Nanobody variants against a glycosyltransferase family 2 protein

The target is a glycosyltransferase family 2 protein from Heyndrickxia coagulans, possibly a single domain of it.

Target sequence: MKVSVILPVYNVANYLDDCMESLARQTLPAYEIIAVDDGSKDGSRKVLKKWAARLPQLKVIRQKHSGAPGGPRNKGLALATGDYIHFLDPDDYIDHGFYGSSFACIRKHDPRYRRDE

Starting nanobody, numbered sequentially: QVQLVESGGGLVQAGGSLRLACIASGRTSSISKTAWFRQAPGKEREFVAAISYLGFTTYYGESVKGRFTISRDNAKNTVYLQMNRLKPEDTAVYFCAALLGYNPNFRKPSAVDFWGQGTQVTVSS

This is the structural model for those sequences.
């Protein structure tokens, strides 16, 4: 099961370490993590850089601020290469067994993105 | 259920160093952060430092930043607090604390799920 996590980031430096830790300690790791920094002005970018050095599946994309999380989500979706899509808000976190046991939550986050030609 | 046992406290002269250890047992995989708090006589418990489960993220109270270092050895379920350049104001009972959930208010004592019994640190002039 290849899950692409899409993480819309805007001014969430105070929450991002916990979110990233919850992804990093998964018993079944995410296939890729696409963090789209929507022009953050706080320390969010520095936190993402720290985690990118430790998590090889983390890709950080930066863009001009779009005003809403829909823009960075669409950007991340266009780049995703996994079988399933998980939209995760950076002020949330997941249990360490989430991808190994909680298939229903993955489906709730819209798994329709597939590698279709 | 998590149990926490502190060690390494004692009496030290100002300018000296101590290393505290906190050994966790029980359901340790449910811990999100391990922290140190301290309580001086007549004062409320004060946040000292915290470290994330994986050890990649550390947090320090402003009064100890640059002097204290928190670290962990996951193979031993042990968190360490290296205390350097100790001052008489650092005299307190030091408590190990475990947090199970991810709570942004983790620096508050009310966010702590399990406490150790504490270890006394006394810094003489």

All structures and binding outcomes here are computed predictions, not measurements.

1. Problem: Is S52R+Y102W predicted to make the starting nanobody a better binder? Solution: No, a far worse one. Originally, S52 in CDR2 hydrogen-bonds to target E21, while Y102 in CDR3 packs against target D18 and Y93 and hydrogen-bonds to target R25. The variant cannot be placed reliably on the target. Arginine may be too long for position 52, and tryptophan is bulkier than tyrosine and lacks its hydroxyl. The starting design remains the reference, meaning the best so far.

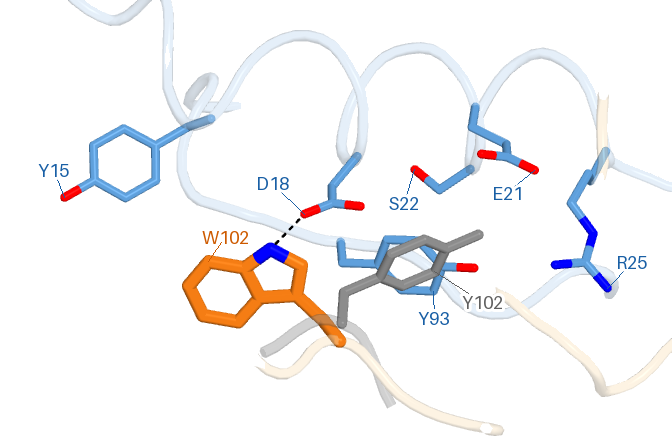
Y102W near target Y15, D18, E21, S22, R25 and Y93, with the old side chain gray, the new one orange and target residues blue. Throughout, dashed lines are the polar contacts of just the one model drawn; the text follows the consensus of the predictions, so the two can differ.

2. Problem: Sort S52G+G101D by predicted effect: stronger binder, weaker binder, or no change. Solution: Stronger binder. G52 gives up the serine's hydrogen bond and only grazes target E21, but binder Y102 gains a hydrogen bond to that glutamate. In CDR3, G101 has no steady contact, and D101 just brushes target Y93. Removing the serine may let Y102 engage E21, although neither replacement is tested alone. This variant becomes the reference.

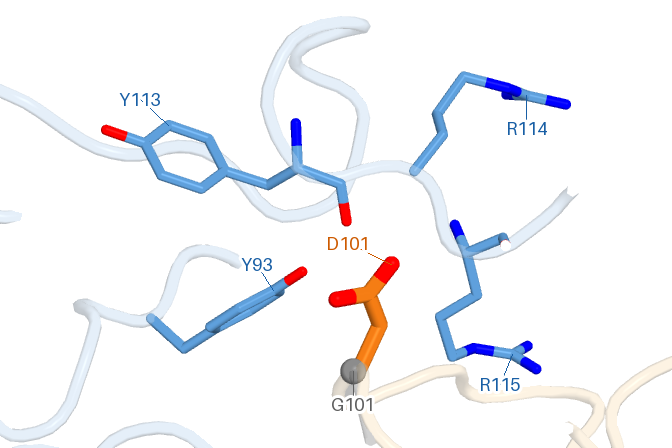
G101D near target Y93, Y113, R114 and R115, with the old binder laid onto the new pose.

3. Problem: True or false: S32D+G52N+L54G strengthens predicted binding. Solution: False; predicted binding gets much weaker. In the reference, S32 in CDR1 and G52 lie close to target E21. L54 in CDR2 makes a backbone hydrogen bond to E21 and packs against target E21, A24 and R25. No dependable pose emerges for the variant. Glycine removes the leucine's packing surface, aspartate may repel E21, and asparagine may crowd it. The reference stands.

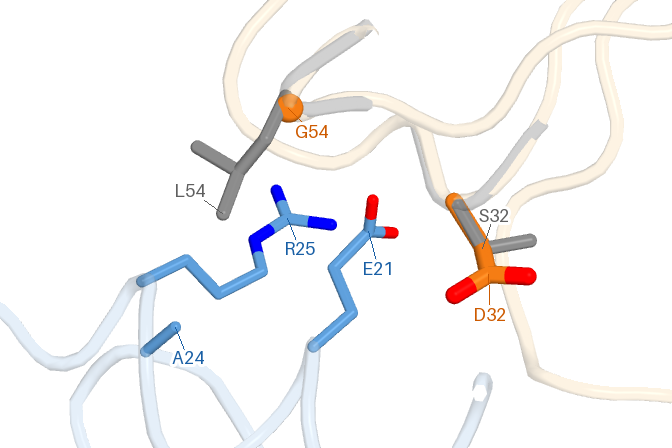
L54G and S32D near target E21, A24 and R25, with the variant laid onto the earlier design's pose.

4. Problem: Can D101K+D113Y be regarded as beneficial for modelled engagement of the target? Solution: No, it is highly detrimental. Both positions are in CDR3, where D101 only skims target Y93 and D113 has no lasting target contact. The variant's placement is uncertain, and such slight contacts do not explain why. An indirect effect on loop shape is possible. Neither replacement is kept.

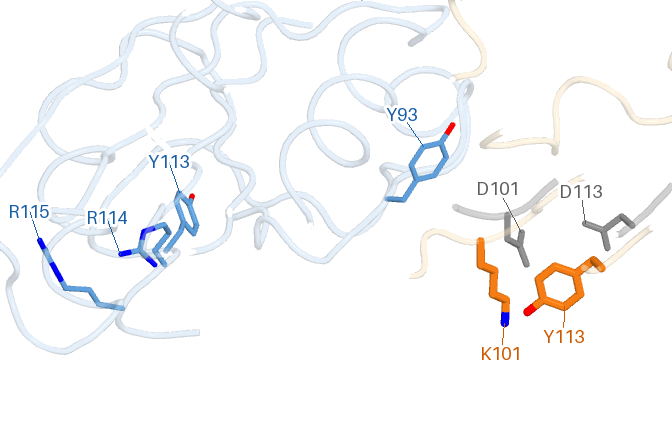
Binder D101K and D113Y near target Y93, Y113, R114 and R115.

5. Problem: Might you tell me whether F56Y+D101P makes the nanobody a weaker binder in the prediction? Solution: Yes, a much weaker binder. F56 in CDR2 rests against target W51 and R54, whose flat side chains suit an aromatic ring, while D101 hardly meets the target. The variant yields no trustworthy pose. The added hydroxyl may fit poorly at 56, or proline may distort the backbone next to binder Y102. The reference is unchanged.

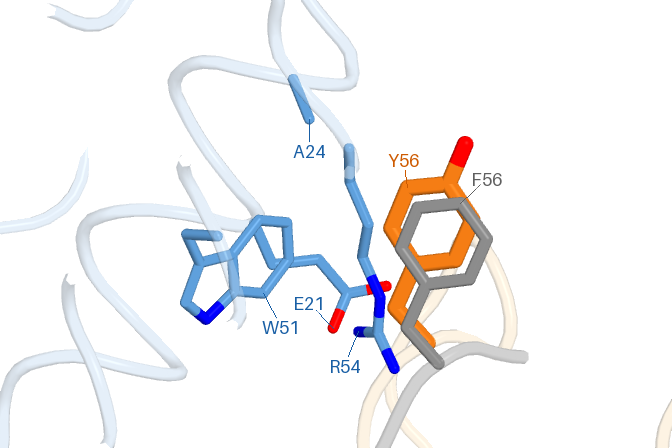
F56Y near target E21, A24, W51 and R54.

6. Problem: Does L54H+V112Y make for a better binder in the model? Solution: No, a far worse one. Binder L54 lies along the target helix carrying E21, A24 and R25, whereas V112 in CDR3 makes no consistent contact. The variant has no well-defined pose. A polar, rigid histidine ring may match that surface less well than leucine does, though the bulky tyrosine could also disturb CDR3. Both replacements are dropped.

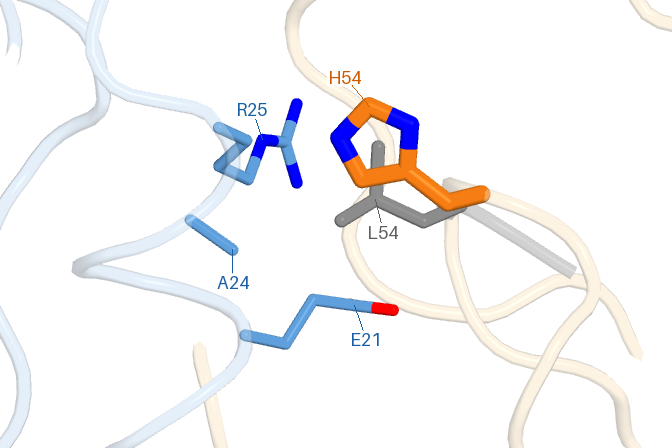
L54H near target E21, A24 and R25, with the variant laid onto the earlier design's pose.

7. Problem: Where does the prediction put S29Y+I31L+Y102F: stronger binder, weaker binder, or no change? Solution: Weaker binder, by a wide margin. S29 and I31 in CDR1 make backbone hydrogen bonds to target R25, and Y102 hydrogen-bonds to target E21 and R25. How the variant would sit is unresolved. Phenylalanine keeps the ring but loses the hydroxyl, a plausible cost between these charged residues, and the other replacements may shift the CDR1 backbone. The reference stays.

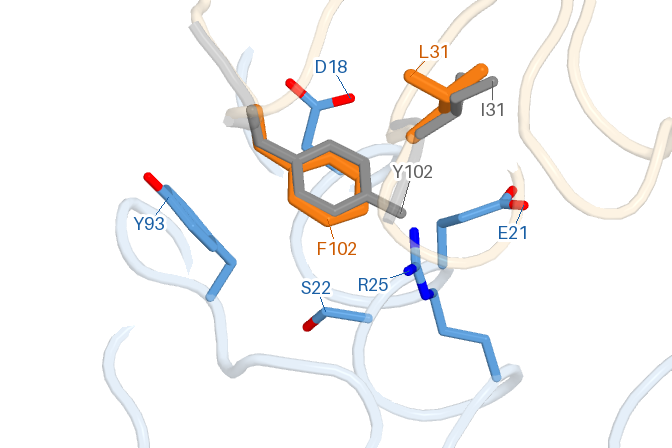
Y102F and I31L near target D18, E21, S22, R25 and Y93.

8. Problem: True or false: S29H+Y53L+F56D is predicted to strengthen binding. Solution: False; predicted binding falls sharply. Binder S29 hydrogen-bonds through its backbone to target R25. Y53 in CDR2 packs against that arginine and makes a backbone hydrogen bond to target E21, while F56 covers target W51 and R54. The variant finds no convincing pose. Losing both rings probably costs packing, and aspartate is a poor partner for tryptophan, even with an arginine nearby. Nothing is carried forward.

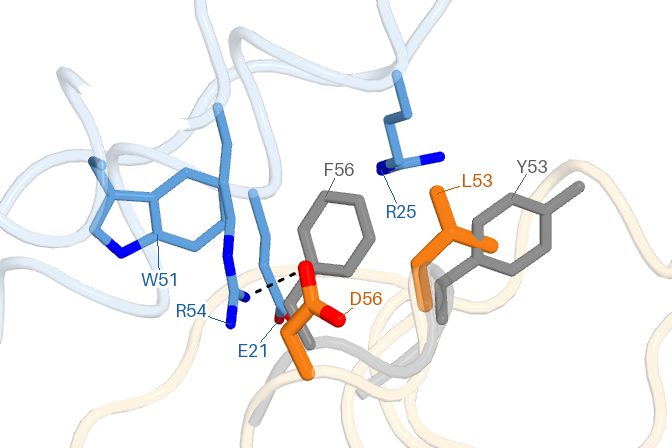
Y53L and F56D near target E21, R25, W51 and R54.

9. Problem: Can L99Q+N103G+F106Y be expected to benefit engagement of the target? Solution: Yes, it is predicted to be beneficial. All are in CDR3. N103 only brushes target D18, whereas G103 makes a backbone hydrogen bond to it. Positions 99 and 106 have no steady target contact before or after. Glycine's flexibility may let the backbone approach the aspartate, though the other replacements could help by shaping the loop. This variant is the new reference.

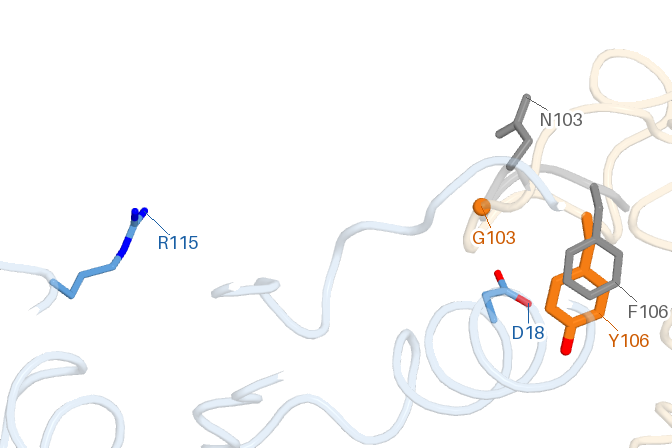
N103G and F106Y near target D18 and R115.

10. Problem: I wonder whether Y53S+Y59F gives a weaker binder in the model. Solution: Yes, a far weaker binder. Binder Y53 packs against target R25 and hydrogen-bonds through its backbone to target E21, while Y59 in CDR2 lightly touches target D17 and D18. The variant cannot be positioned with confidence. Serine offers little surface to the arginine, and phenylalanine removes a polar group near the aspartates, so either could contribute. The reference holds.

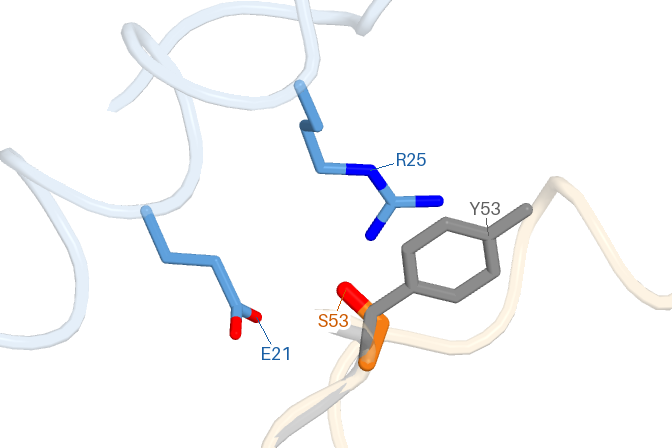
Y53S near target E21 and R25, with the variant laid onto the earlier design's pose.

11. Problem: Is S32A+D101K predicted to make this nanobody a better binder? Solution: Yes, it is. Binder A32 grazes target E21 and R25 just as serine does, and K101 skims target Y93 just as aspartate does, so the contacts do not explain the gain. D101K also appears in variant 4, which suggests that D113Y or the different surrounding sequence accounts for that loss. This variant becomes the reference.

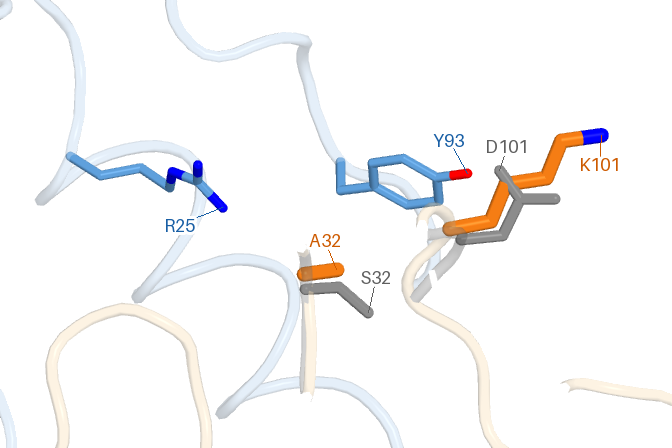
S32A and D101K near target R25 and Y93.

12. Problem: Sort S29N+Y53K by expected effect: stronger binder, weaker binder, or no change. Solution: A much weaker binder. In the reference, binder S29 and Y53 both engage target R25, through a backbone hydrogen bond and packing respectively. No reliable pose is found for the variant. Lysine replaces a ring with a positive charge beside the arginine, which is probably unfavorable, and asparagine may also alter CDR1. Neither replacement is retained.

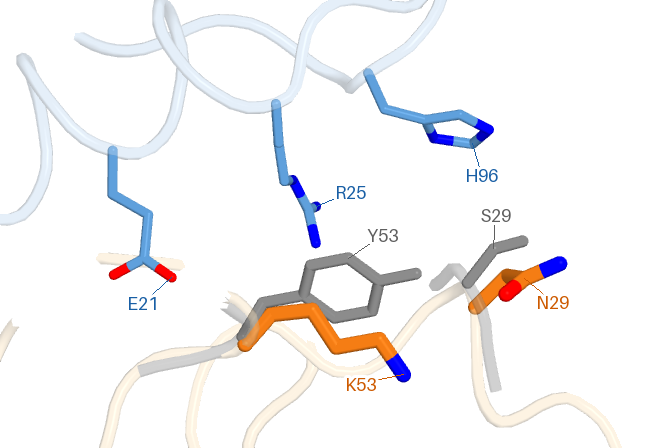
Y53K and S29N near target E21, R25 and H96.

13. Problem: True or false: Y53N+P104S strengthens computed binding. Solution: False; computed binding gets far weaker. Binder N53 keeps the backbone hydrogen bond to target E21 and still packs against target R25, as Y102 now does too. In CDR3, however, P104 rests on target Y15, and S104 loses that contact. Proline packs well against aromatic rings and stiffens loops, so its removal is a likely cause, though the smaller side chain at 53 may share the blame. The reference is kept.

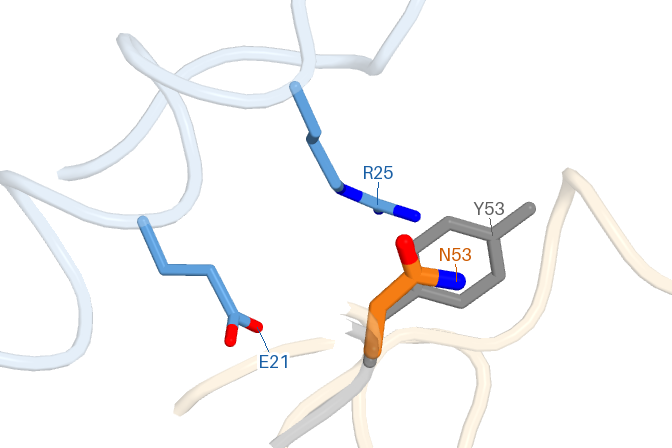
Y53N near target E21 and R25.

14. Problem: Can S29T+L54P+Y102F be regarded as beneficial for predicted engagement? Solution: No, it is strongly detrimental. Binder S29 and L54 make backbone hydrogen bonds to target R25 and E21 respectively, and Y102 hydrogen-bonds to both. The variant's pose is undetermined. Proline has no backbone NH to donate, phenylalanine has no hydroxyl, and threonine adds a branch near the CDR1 backbone. Any of these might upset the hydrogen bonding. The reference does not change.

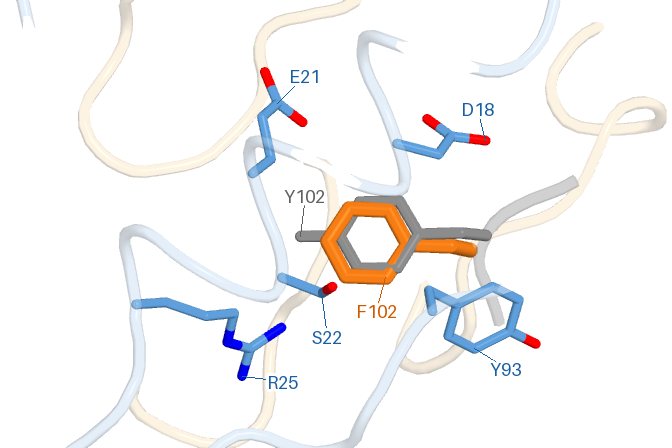
Y102F near target D18, E21, S22, R25 and Y93.

15. Problem: Could you tell me whether K33N+Y102W is predicted to make a weaker binder? Solution: Yes, a much weaker one. K33 in CDR1 forms a salt bridge with target D18, and binder Y102 nestles among target D18, E21, S22 and Y93. The variant cannot be placed with any certainty. Neutral asparagine cannot form the salt bridge, and tryptophan may be too large for the tyrosine's niche. Both replacements are discarded.

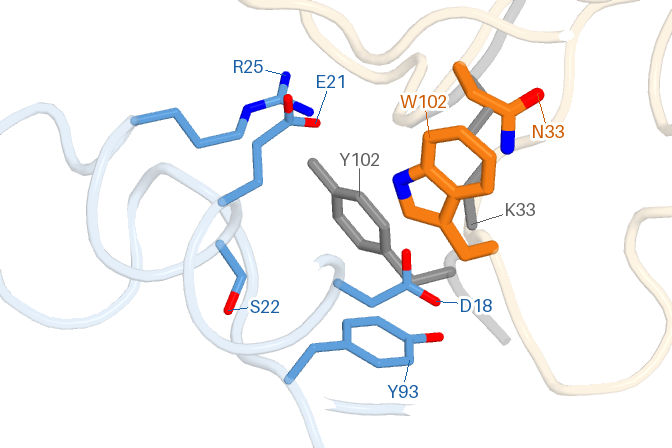
Y102W and K33N near target D18, E21, S22, R25 and Y93, with the variant laid onto the earlier design's pose.

The best design overall is variant 11, which carries S32A+S52G+L99Q+G101K+N103G+F106Y relative to the start. It is predicted to bind far better than the starting nanobody, with a confidently modelled interface.

Final sequence: QVQLVESGGGLVQAGGSLRLACIASGRTSSIAKTAWFRQAPGKEREFVAAIGYLGFTTYYGESVKGRFTISRDNAKNTVYLQMNRLKPEDTAVYFCAAQLKYGPNYRKPSAVDFWGQGTQVTVSS

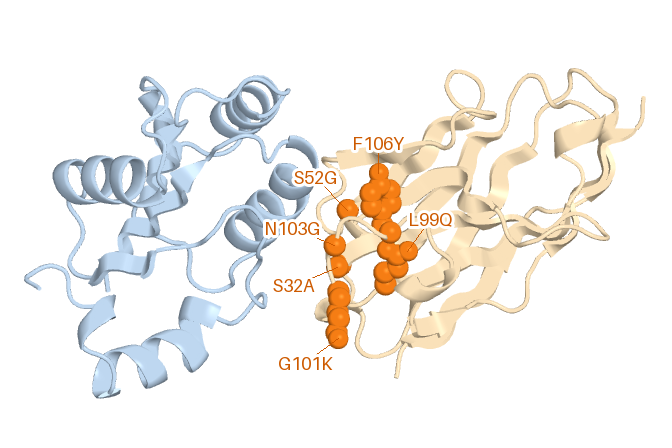
The final complex, with the target pale blue, the binder pale orange and side chains that differ from the start as orange spheres.

The predictions favor a binder that grips the helical face around target D18, E21 and R25. On the binder, they favor tyrosine at 102 to hydrogen-bond with E21 and R25, and a positive lysine at 33 to pair with D18. The backbone matters too, with S29 and I31 bonding to target R25, Y53 and L54 to target E21, and G103 to target D18. Packing comes from the Y53 ring on target R25, nonpolar L54 around target A24, aromatic F56 on target W51 and R54, T57 on target D17, and P104 on target Y15.

The predicted gains come with small side chains at binder positions 32, 52 and 103, while 101 accepts either charge. The predictions argue against enlarging 52, replacing K33, Y53, L54, F56, Y102 or P104, or disturbing CDR1 at 29 and 31. Even the close substitutions Y102F and F56Y appear only in variants with much weaker predicted binding. Because every variant combines replacements, these preferences remain inferences about individual positions.